# Mutating a minibinder against a DUF61 family protein

The target is a DUF61 family protein from a Nitrososphaeraceae archaeon.

Target sequence: MPSDELQEIRRVFRGLQTLYQLHLPKINPALIDDLLIREQEEVEKHNNAPTSSPPFYMVEISTTKSADPEKMKNLIFKKTGLLPSVYENGTHYVANMRLTLELLKAISESEEGIVKVSGDYTGGIAGR

Starting binder sequence: GPEFTEDQRLLINHAKLAVALVLSRPNISEENREAAEELARRAVELARSGGSYEDVDEVFDEAVQ

Computed backbone of the complex, before any changes:
């Protein structure tokens, strides 16, 4: 008889599609994958105990032209404590932040004009 | 440039992540770890060869039979 662990793989695999499609539709799936994989690796290193701050990412936010750049800057500042760099005539924002899936979801849902959120892990090395 | 389409890349990552999340659980036997790692290899190879989501899902279904 296969183990509960092997049966769980299929359930998790199917659950990831639902997560991306239904709950995180504005977030680039590659960012979600990278964040989840990195969080899982940290848990494994620390024997399943949370031990550190969320990983540090450079996050990119794209908006429609209808989004208000001052509103966007205030929103990002309120959630991260840092002002973003603004490009593309107020339709592209870059901010560094410690990132969780909860924060990603909150950002993506915070303004109707947001159409895509993406990003890259910075390694923390840039800060050290 | 990307060597895979966006859909292929997502499928590969989802298969890897599903196995990694299960392998992170406590008390996994070495036999089950090896079986899960083999499933990951099979699923990734299939996705890289142009297999669909359903093809990968079936690989994981075979693990429970």
């Amino acid at each position: 008889m296969p183990s509960d662990e092997l049966q769980e793989i299929r359930r998790v695999f199917r659950g990831l599609q639902t997560l991306y499609q239904l709950h995180l539709p504005k977030i680039n799936p590659a960012l979600i994958d990278d964040l989840l994989i990195r969080e899982q690796e940290e848990v494994e290193k620390h024997n399943n105990a949370p031990t550190s701050s969320p990983p540090f990412y450079m996050v990119e936010i794209s908006t429609t032209k209808s989004a208000d750049p001052e509103k966007m800057k205030n929103l990002i500042f309120k959630k991260t404590g840092l002002l973003p760099s603004v490009y593309e005539n107020g339709t592209h924002y870059v901010a560094n932040m410690r990132l969780t899936l909860e924060l990603l979801k909150a950002i993506s849902e915070s303004e109707e004009g947001i159409v895509k959120v993406s990003g890259d892990y910075t390694g923390g090395i840039a800060g050290r | 440039g990307p060597e895979f389409t966006e859909d292929q890349r997502l499928l590969i990552n989802h298969a890897k992540l599903a196995v990694a999340l299960v392998l992170s659980r406590p008390n996994i036997s070495e036999e089950n770890r090896e079986a899960a790692e083999e499933l990951a290899r099979r699923a990734v190879e299939l996705a890289r060869s142009g297999g669909s989501y359903e093809d990968v899902d079936e690989v994981f279904d075979e693990a429970v039979q």

Every structure and every effect on binding described here comes from computation, and none has been measured.

## His14→Asp, Leu17→Ile and Ala36→Val

What happens when the starting binder takes His14→Asp and Leu17→Ile in helix 1, together with Ala36→Val in helix 2?

Predicted binding is improved, and this candidate becomes the baseline. Like the histidine, Asp14 lies against target Phe13, Leu16 and Tyr20, but it adds hydrogen bonds to target Gln17 and Tyr20, despite the nearby negative charge of target Asp33. Ile17 keeps the leucine's contacts with target Leu36 and Ile37 and also reaches Leu16 and Asp33. Val36 rests on target Ile9, which alanine only grazed.

These gains seem to outweigh losing binder Arg25's salt bridge to target Glu8 and binder Asn32's hydrogen bond to target Ser3. This comparison cannot divide the credit among the mutations.

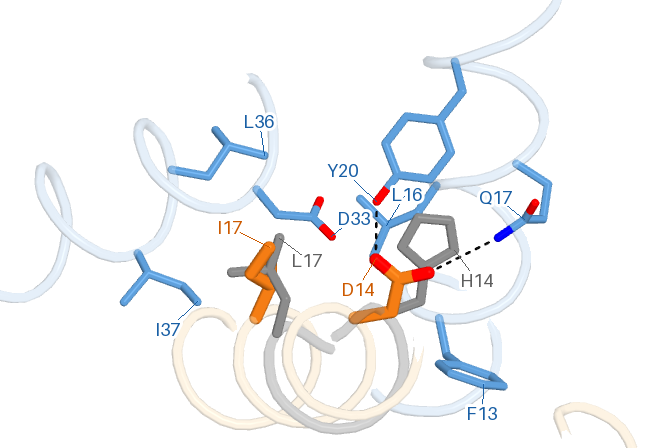
His14→Asp and Leu17→Ile near target Phe13, Tyr20, Asp33 and Leu36, with old side chains gray, new ones orange and target residues blue. In every panel, a dashed line is a polar contact in that particular model; only those that persist from model to model count as bonds in the text.

## Ala20→Val and Ser24→Ala

How does the baseline respond to Ala20→Val and Ser24→Ala in helix 1?

The pair is predicted to impair binding and is dropped. Val20 presses on target Gln40, which alanine only brushed, while Ala24 makes glancing contact with target Gln40 and Glu44. Adding carbon and removing a hydroxyl may suit this polar patch poorly, though either mutation could be responsible.

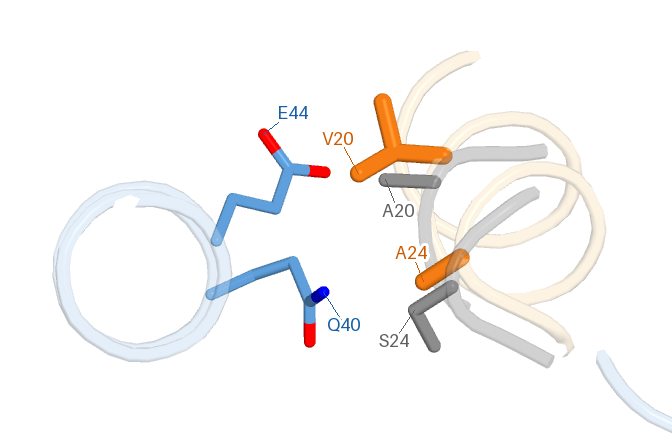
Ala20→Val and Ser24→Ala beside target Gln40 and Glu44.

## Lys16→Arg

Does Lys16→Arg, an exchange of positive side chains in helix 1, make a difference?

Predicted binding is essentially unchanged, so Lys16 stays. Neither side chain holds a lasting contact with the target, which probably leaves arginine's extra hydrogen-bonding capacity unused.

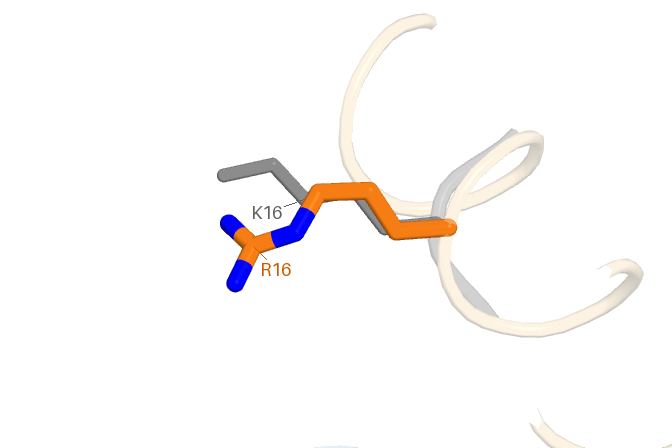
Lys16→Arg, with no target residue close enough to draw.

## Glu6→Leu, Asn13→His and Tyr53→Asp

What follows from combining Glu6→Leu and Asn13→His in helix 1 with Tyr53→Asp in helix 3?

The combination is predicted to destabilize the complex severely and is discarded. The binder can no longer be placed reliably, so only the old contacts offer clues. Glu6 merely skims target Asn28, whereas Asn13 sits against target Asp33 and Ile37, and Tyr53 against target Phe13 and Gln17. Histidine might crowd its site, or aspartate might replace useful aromatic packing with an unwelcome charge.

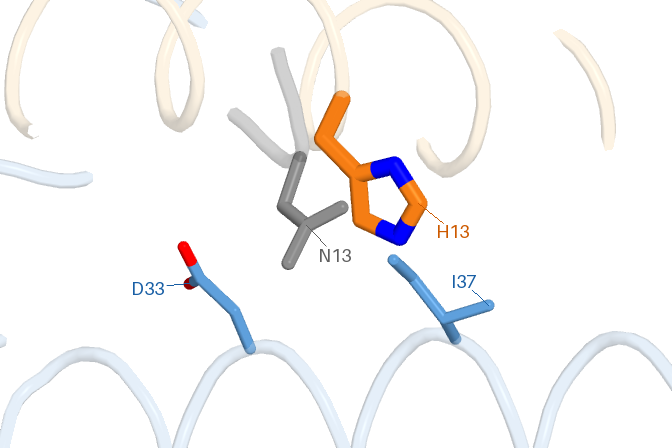
Asn13→His near target Asp33 and Ile37, with the candidate laid onto the baseline's pose.

## Tyr53→Phe

What is the effect of Tyr53→Phe, which removes a hydroxyl from helix 3?

The predicted effect is neutral, and the baseline keeps tyrosine. Phenylalanine meets the same target residues, Phe13 and Gln17, suggesting that the ring supplies the useful contact and the hydroxyl adds little.

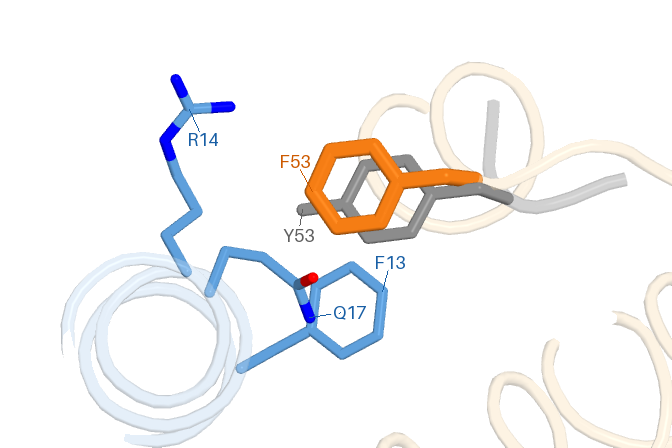
Tyr53→Phe beside target Phe13, Arg14 and Gln17.

## Val36→Ala

What if Val36→Ala restores the original residue in helix 2?

Predicted binding stays about the same, and Val36 is retained. Alanine gives up the packing against target Ile9, but binder Arg25 regains its salt bridge to target Glu8, and binder Asn32 its hydrogen bond to target Ser3. These changes may offset each other. The first candidate's advantage therefore probably comes from Asp14, Ile17 or both.

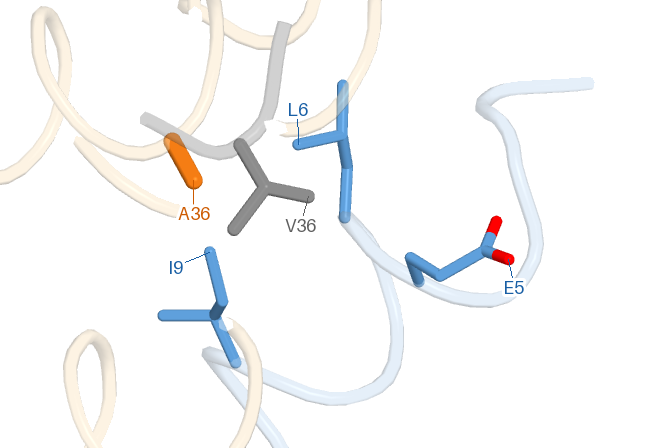
Val36→Ala near target Glu5, Leu6 and Ile9.

## Leu10→Lys

How does Leu10→Lys, which introduces a positive charge into helix 1, affect the complex?

Predicted binding is sharply reduced, with no dependable docking arrangement, so Leu10 stays. The leucine lies against target Pro29 and Ala30. These small nonpolar residues suit a hydrocarbon partner and probably offer lysine's charge nothing in return for the water it would shed.

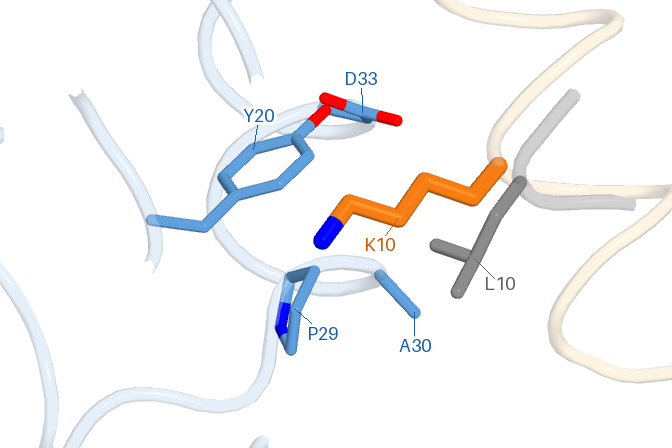
Leu10→Lys near target Tyr20, Pro29, Ala30 and Asp33, with the candidate laid onto the baseline's pose.

## Glu6→Arg and Asp14→Gly

How does a candidate with Glu6→Arg and Asp14→Gly, both in helix 1, compare?

The predicted effect is strongly negative, and neither mutation is kept. No trustworthy pose emerges. Glycine cannot reproduce Asp14's hydrogen bonds to target Gln17 and Tyr20, and it tends to loosen helices. That is a likelier cause than a change at peripheral Glu6, but the charge reversal there cannot be excluded.

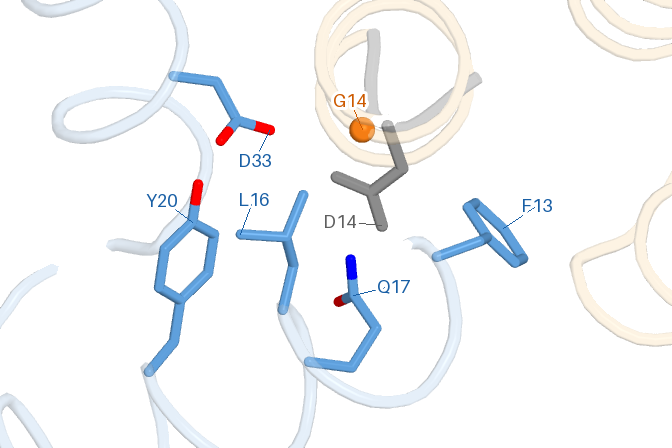
Asp14→Gly among target Phe13, Leu16, Gln17, Tyr20 and Asp33.

## Asn13→Ile, Ile17→Met and Leu39→Trp

What comes of Asn13→Ile and Ile17→Met in helix 1, plus Leu39→Trp in helix 2?

Together they are predicted to impair binding greatly, and the baseline stands. The binder's position becomes uncertain. Isoleucine would put a nonpolar group beside target Asp33, methionine would change the fit against target Leu16, Leu36 and Ile37, and tryptophan would add considerable bulk near target Leu6 and Ile9. Any of these could contribute.

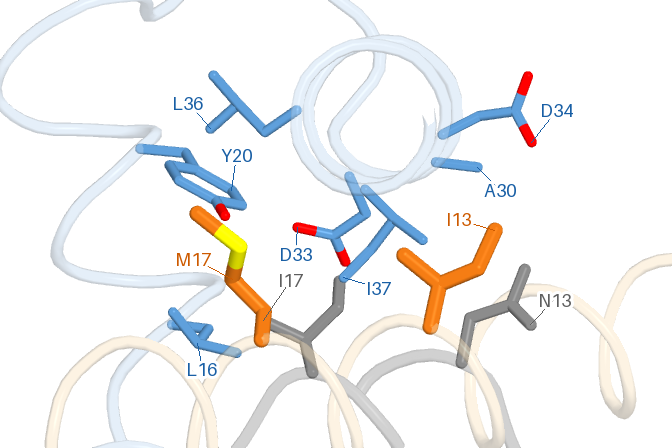
Asn13→Ile and Ile17→Met near target Leu16, Asp33, Leu36 and Ile37.

## Leu39→Ile

Does Leu39→Ile, a change in branching within helix 2, matter?

It is predicted to stabilize the complex, and Ile39 joins the baseline. Leucine only grazes target Leu6 and Ile9, whereas isoleucine settles against Leu6. Because the two side chains are isomers, the gain probably reflects a shape better matched to this hydrophobic surface.

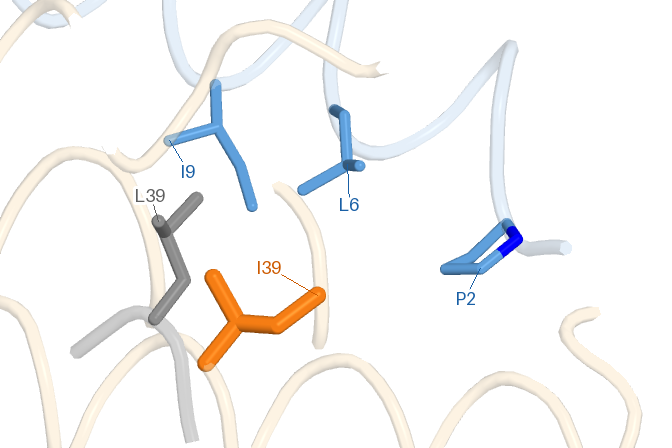
Leu39→Ile near target Pro2, Leu6 and Ile9.

## Asp14→Leu

What happens when Asp14→Leu puts a nonpolar side chain of similar shape into helix 1?

The predicted effect is strongly negative, with no reliable pose, and Asp14 remains. Target Phe13, Leu16 and Tyr20 might seem inviting to leucine, but it cannot hydrogen-bond to target Gln17 or Tyr20. Since the original histidine also supports a defined complex, the site appears to need polarity, though not necessarily a negative charge.

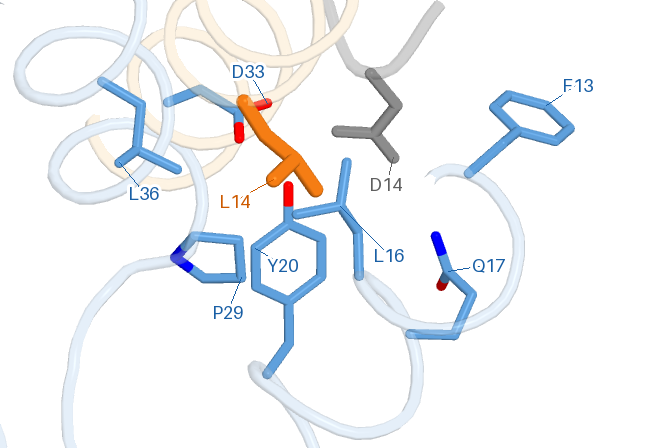
Asp14→Leu among target Phe13, Leu16, Gln17 and Tyr20, with the candidate laid onto the baseline's pose.

## Ile17→Gly

How does Ile17→Gly, which removes a side chain from helix 1, compare with the baseline?

Predicted binding is greatly reduced, so Ile17 is kept. The candidate finds no convincing position on the target. Isoleucine spans target Leu16, Asp33, Leu36 and Ile37, a mostly hydrophobic patch that leucine also partly covers. Glycine probably leaves a gap there and may weaken the helix too.

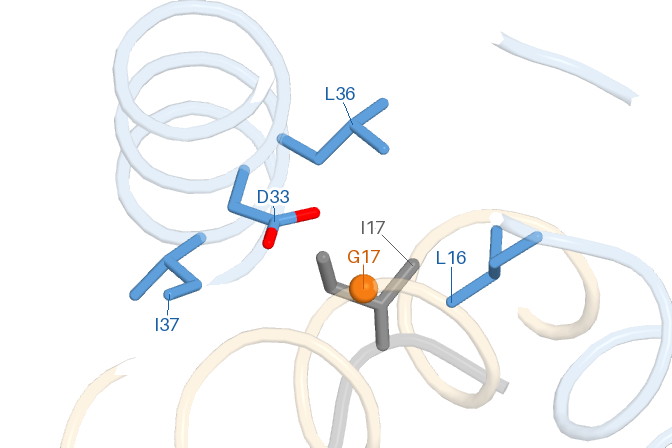
Ile17→Gly beside target Leu16, Asp33, Leu36 and Ile37.

## Ile28→Leu

What does Ile28→Leu do in the binder loop between helices 1 and 2?

This mutation is predicted to improve binding and is carried into the baseline. Both side chains rest against target Glu5, so the contacts do not explain the gain. Leucine might sit more comfortably in the loop.

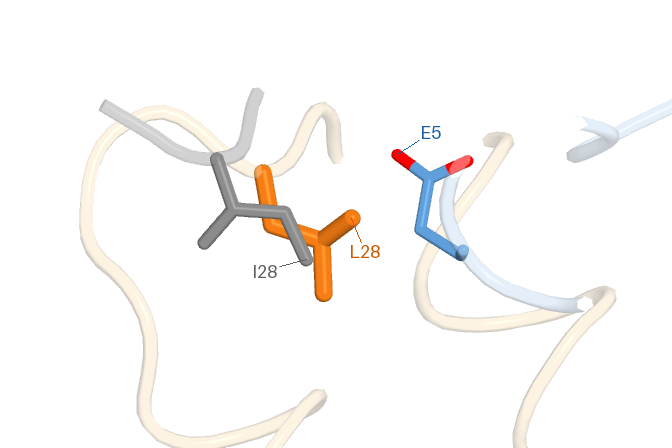
Ile28→Leu beside target Glu5.

## Glu6→Leu and Ile39→Trp

What results from pairing Glu6→Leu in helix 1 with Ile39→Trp in helix 2?

The pair is predicted to destabilize the complex substantially and is set aside. Leu6 stays peripheral, and Trp39 still meets target Leu6, but contacts shift elsewhere. Binder Asp14 loses its hydrogen bond and packing with target Tyr20, and binder Tyr53 parts from target Gln17. Binder Ala15 and Lys16 now touch target Phe13 and Ile37, respectively.

The bulky tryptophan may nudge the binder out of position, although its effect is not separated from that of Glu6→Leu.

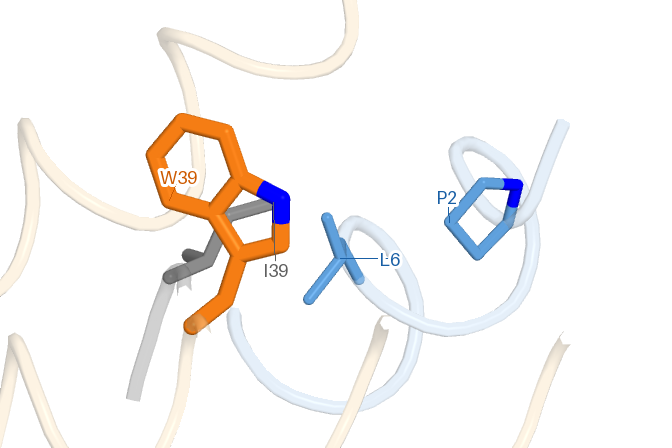
Ile39→Trp near target Pro2 and Leu6.

## Phe60→Ile

How does the complex respond to Phe60→Ile, which swaps aromatic for aliphatic in helix 3?

Predicted binding is markedly reduced, and Phe60 stays. Isoleucine touches the same target residues, Ile9, Arg10 and Phe13, but a flat ring probably covers them better and can interact favorably with arginine and phenylalanine.

Binder Asp57 also loses a backbone hydrogen bond with target Arg10, and binder Ala35 and Val36 leave target Pro2. New contacts, including a salt bridge from binder Asp61 to target Arg14, apparently fail to compensate.

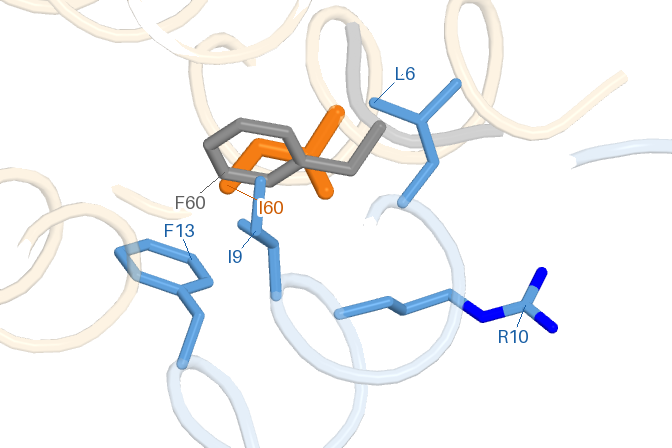
Phe60→Ile among target Leu6, Ile9, Arg10 and Phe13.

## Leu21→His and Ser24→Gln

What is the effect of Leu21→His and Ser24→Gln, toward the end of helix 1?

The predicted effect is positive, and both mutations enter the baseline. Leu21 only brushes target Val12 and Gln40, whereas His21 nestles against target Glu8 and Val12 and hydrogen-bonds to Glu8. Ser24 hardly reaches target Gln40, but the longer Gln24 lies along target Gln40, Val43 and Glu44, forming hydrogen bonds with Glu44 and the backbone of Gln40.

Both appear to supply polar groups that reach partners on the target, though their separate contributions are unknown.

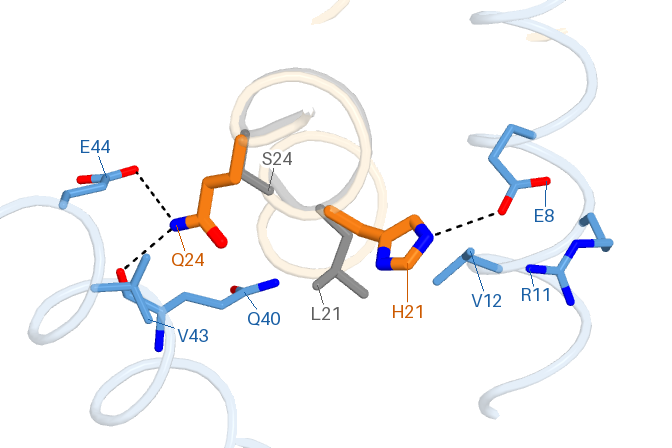
Leu21→His and Ser24→Gln near target Glu8, Val12, Gln40, Val43 and Glu44.

## Gln24→His and Arg25→Lys

What happens with Gln24→His in helix 1 and Arg25→Lys in the adjoining loop?

These mutations are predicted to impair binding severely, leaving no credible pose, and neither is adopted. A rigid histidine ring may miss glutamine's hydrogen bonds to target Gln40 and Glu44. Lysine keeps the positive charge but lacks the broad guanidinium group with which Arg25 pairs with target Glu8. Either change, or both, could explain the loss.

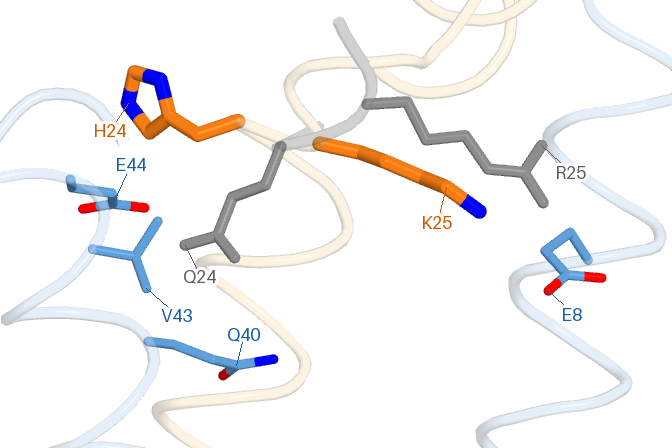
Gln24→His and Arg25→Lys near target Glu8, Gln40, Val43 and Glu44, with the candidate laid onto the baseline's pose.

## The resulting design

The best design overall carries His14→Asp, Leu17→Ile, Leu21→His, Ser24→Gln, Ile28→Leu, Ala36→Val and Leu39→Ile. Its predicted binding is greatly improved over the starting binder's, and its interface is modelled with confidence.

Final binder sequence: GPEFTEDQRLLINDAKIAVAHVLQRPNLSEENREAVEEIARRAVELARSGGSYEDVDEVFDEAVQ

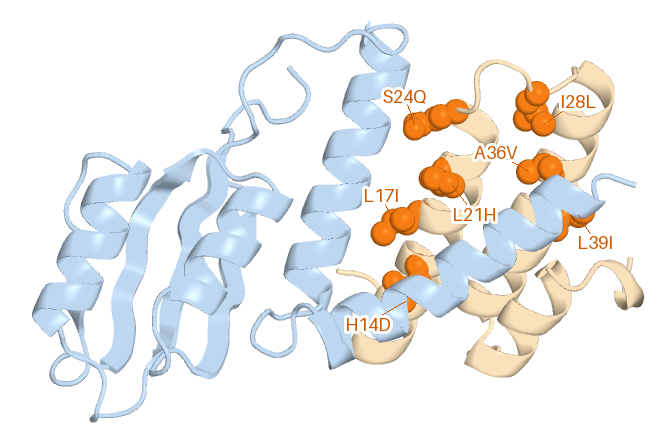
The whole final complex, with the target pale blue, the binder pale orange and side chains that differ from the start shown as orange spheres.

## What this target wants from a binder

Along binder helix 1, the predictions favor nonpolar Leu10 against target Pro29 and Ala30, and a branched hydrophobe such as Ile17 against target Leu16, Leu36 and Ile37. Between them, position 14 suits a polar residue, with aspartate hydrogen-bonding to target Gln17 and Tyr20. Farther along, His21 and Gln24 are favored as a pair, reaching target Glu8, Gln40 and Glu44, while binder Arg25 forms a salt bridge to Glu8.

In helix 3, the predictions favor aromatic Phe60 against target Ile9, Arg10 and Phe13, with either tyrosine or phenylalanine at position 53. Binder Asp57 and Asp61 complement target Arg10, although neither is tested by mutation. Elsewhere in the binder, isoleucine is preferred at 39 and leucine at 28, while positions 16 and 36 tolerate the conservative swaps tried.

The clearest changes to avoid are lysine at binder position 10, leucine at 14, glycine at 17 and isoleucine at 60. Tryptophan at 39, replacements for Asn13 or Glu6, and the Gln24→His and Arg25→Lys pair also deserve caution, though their poor predictions come only from combined mutations.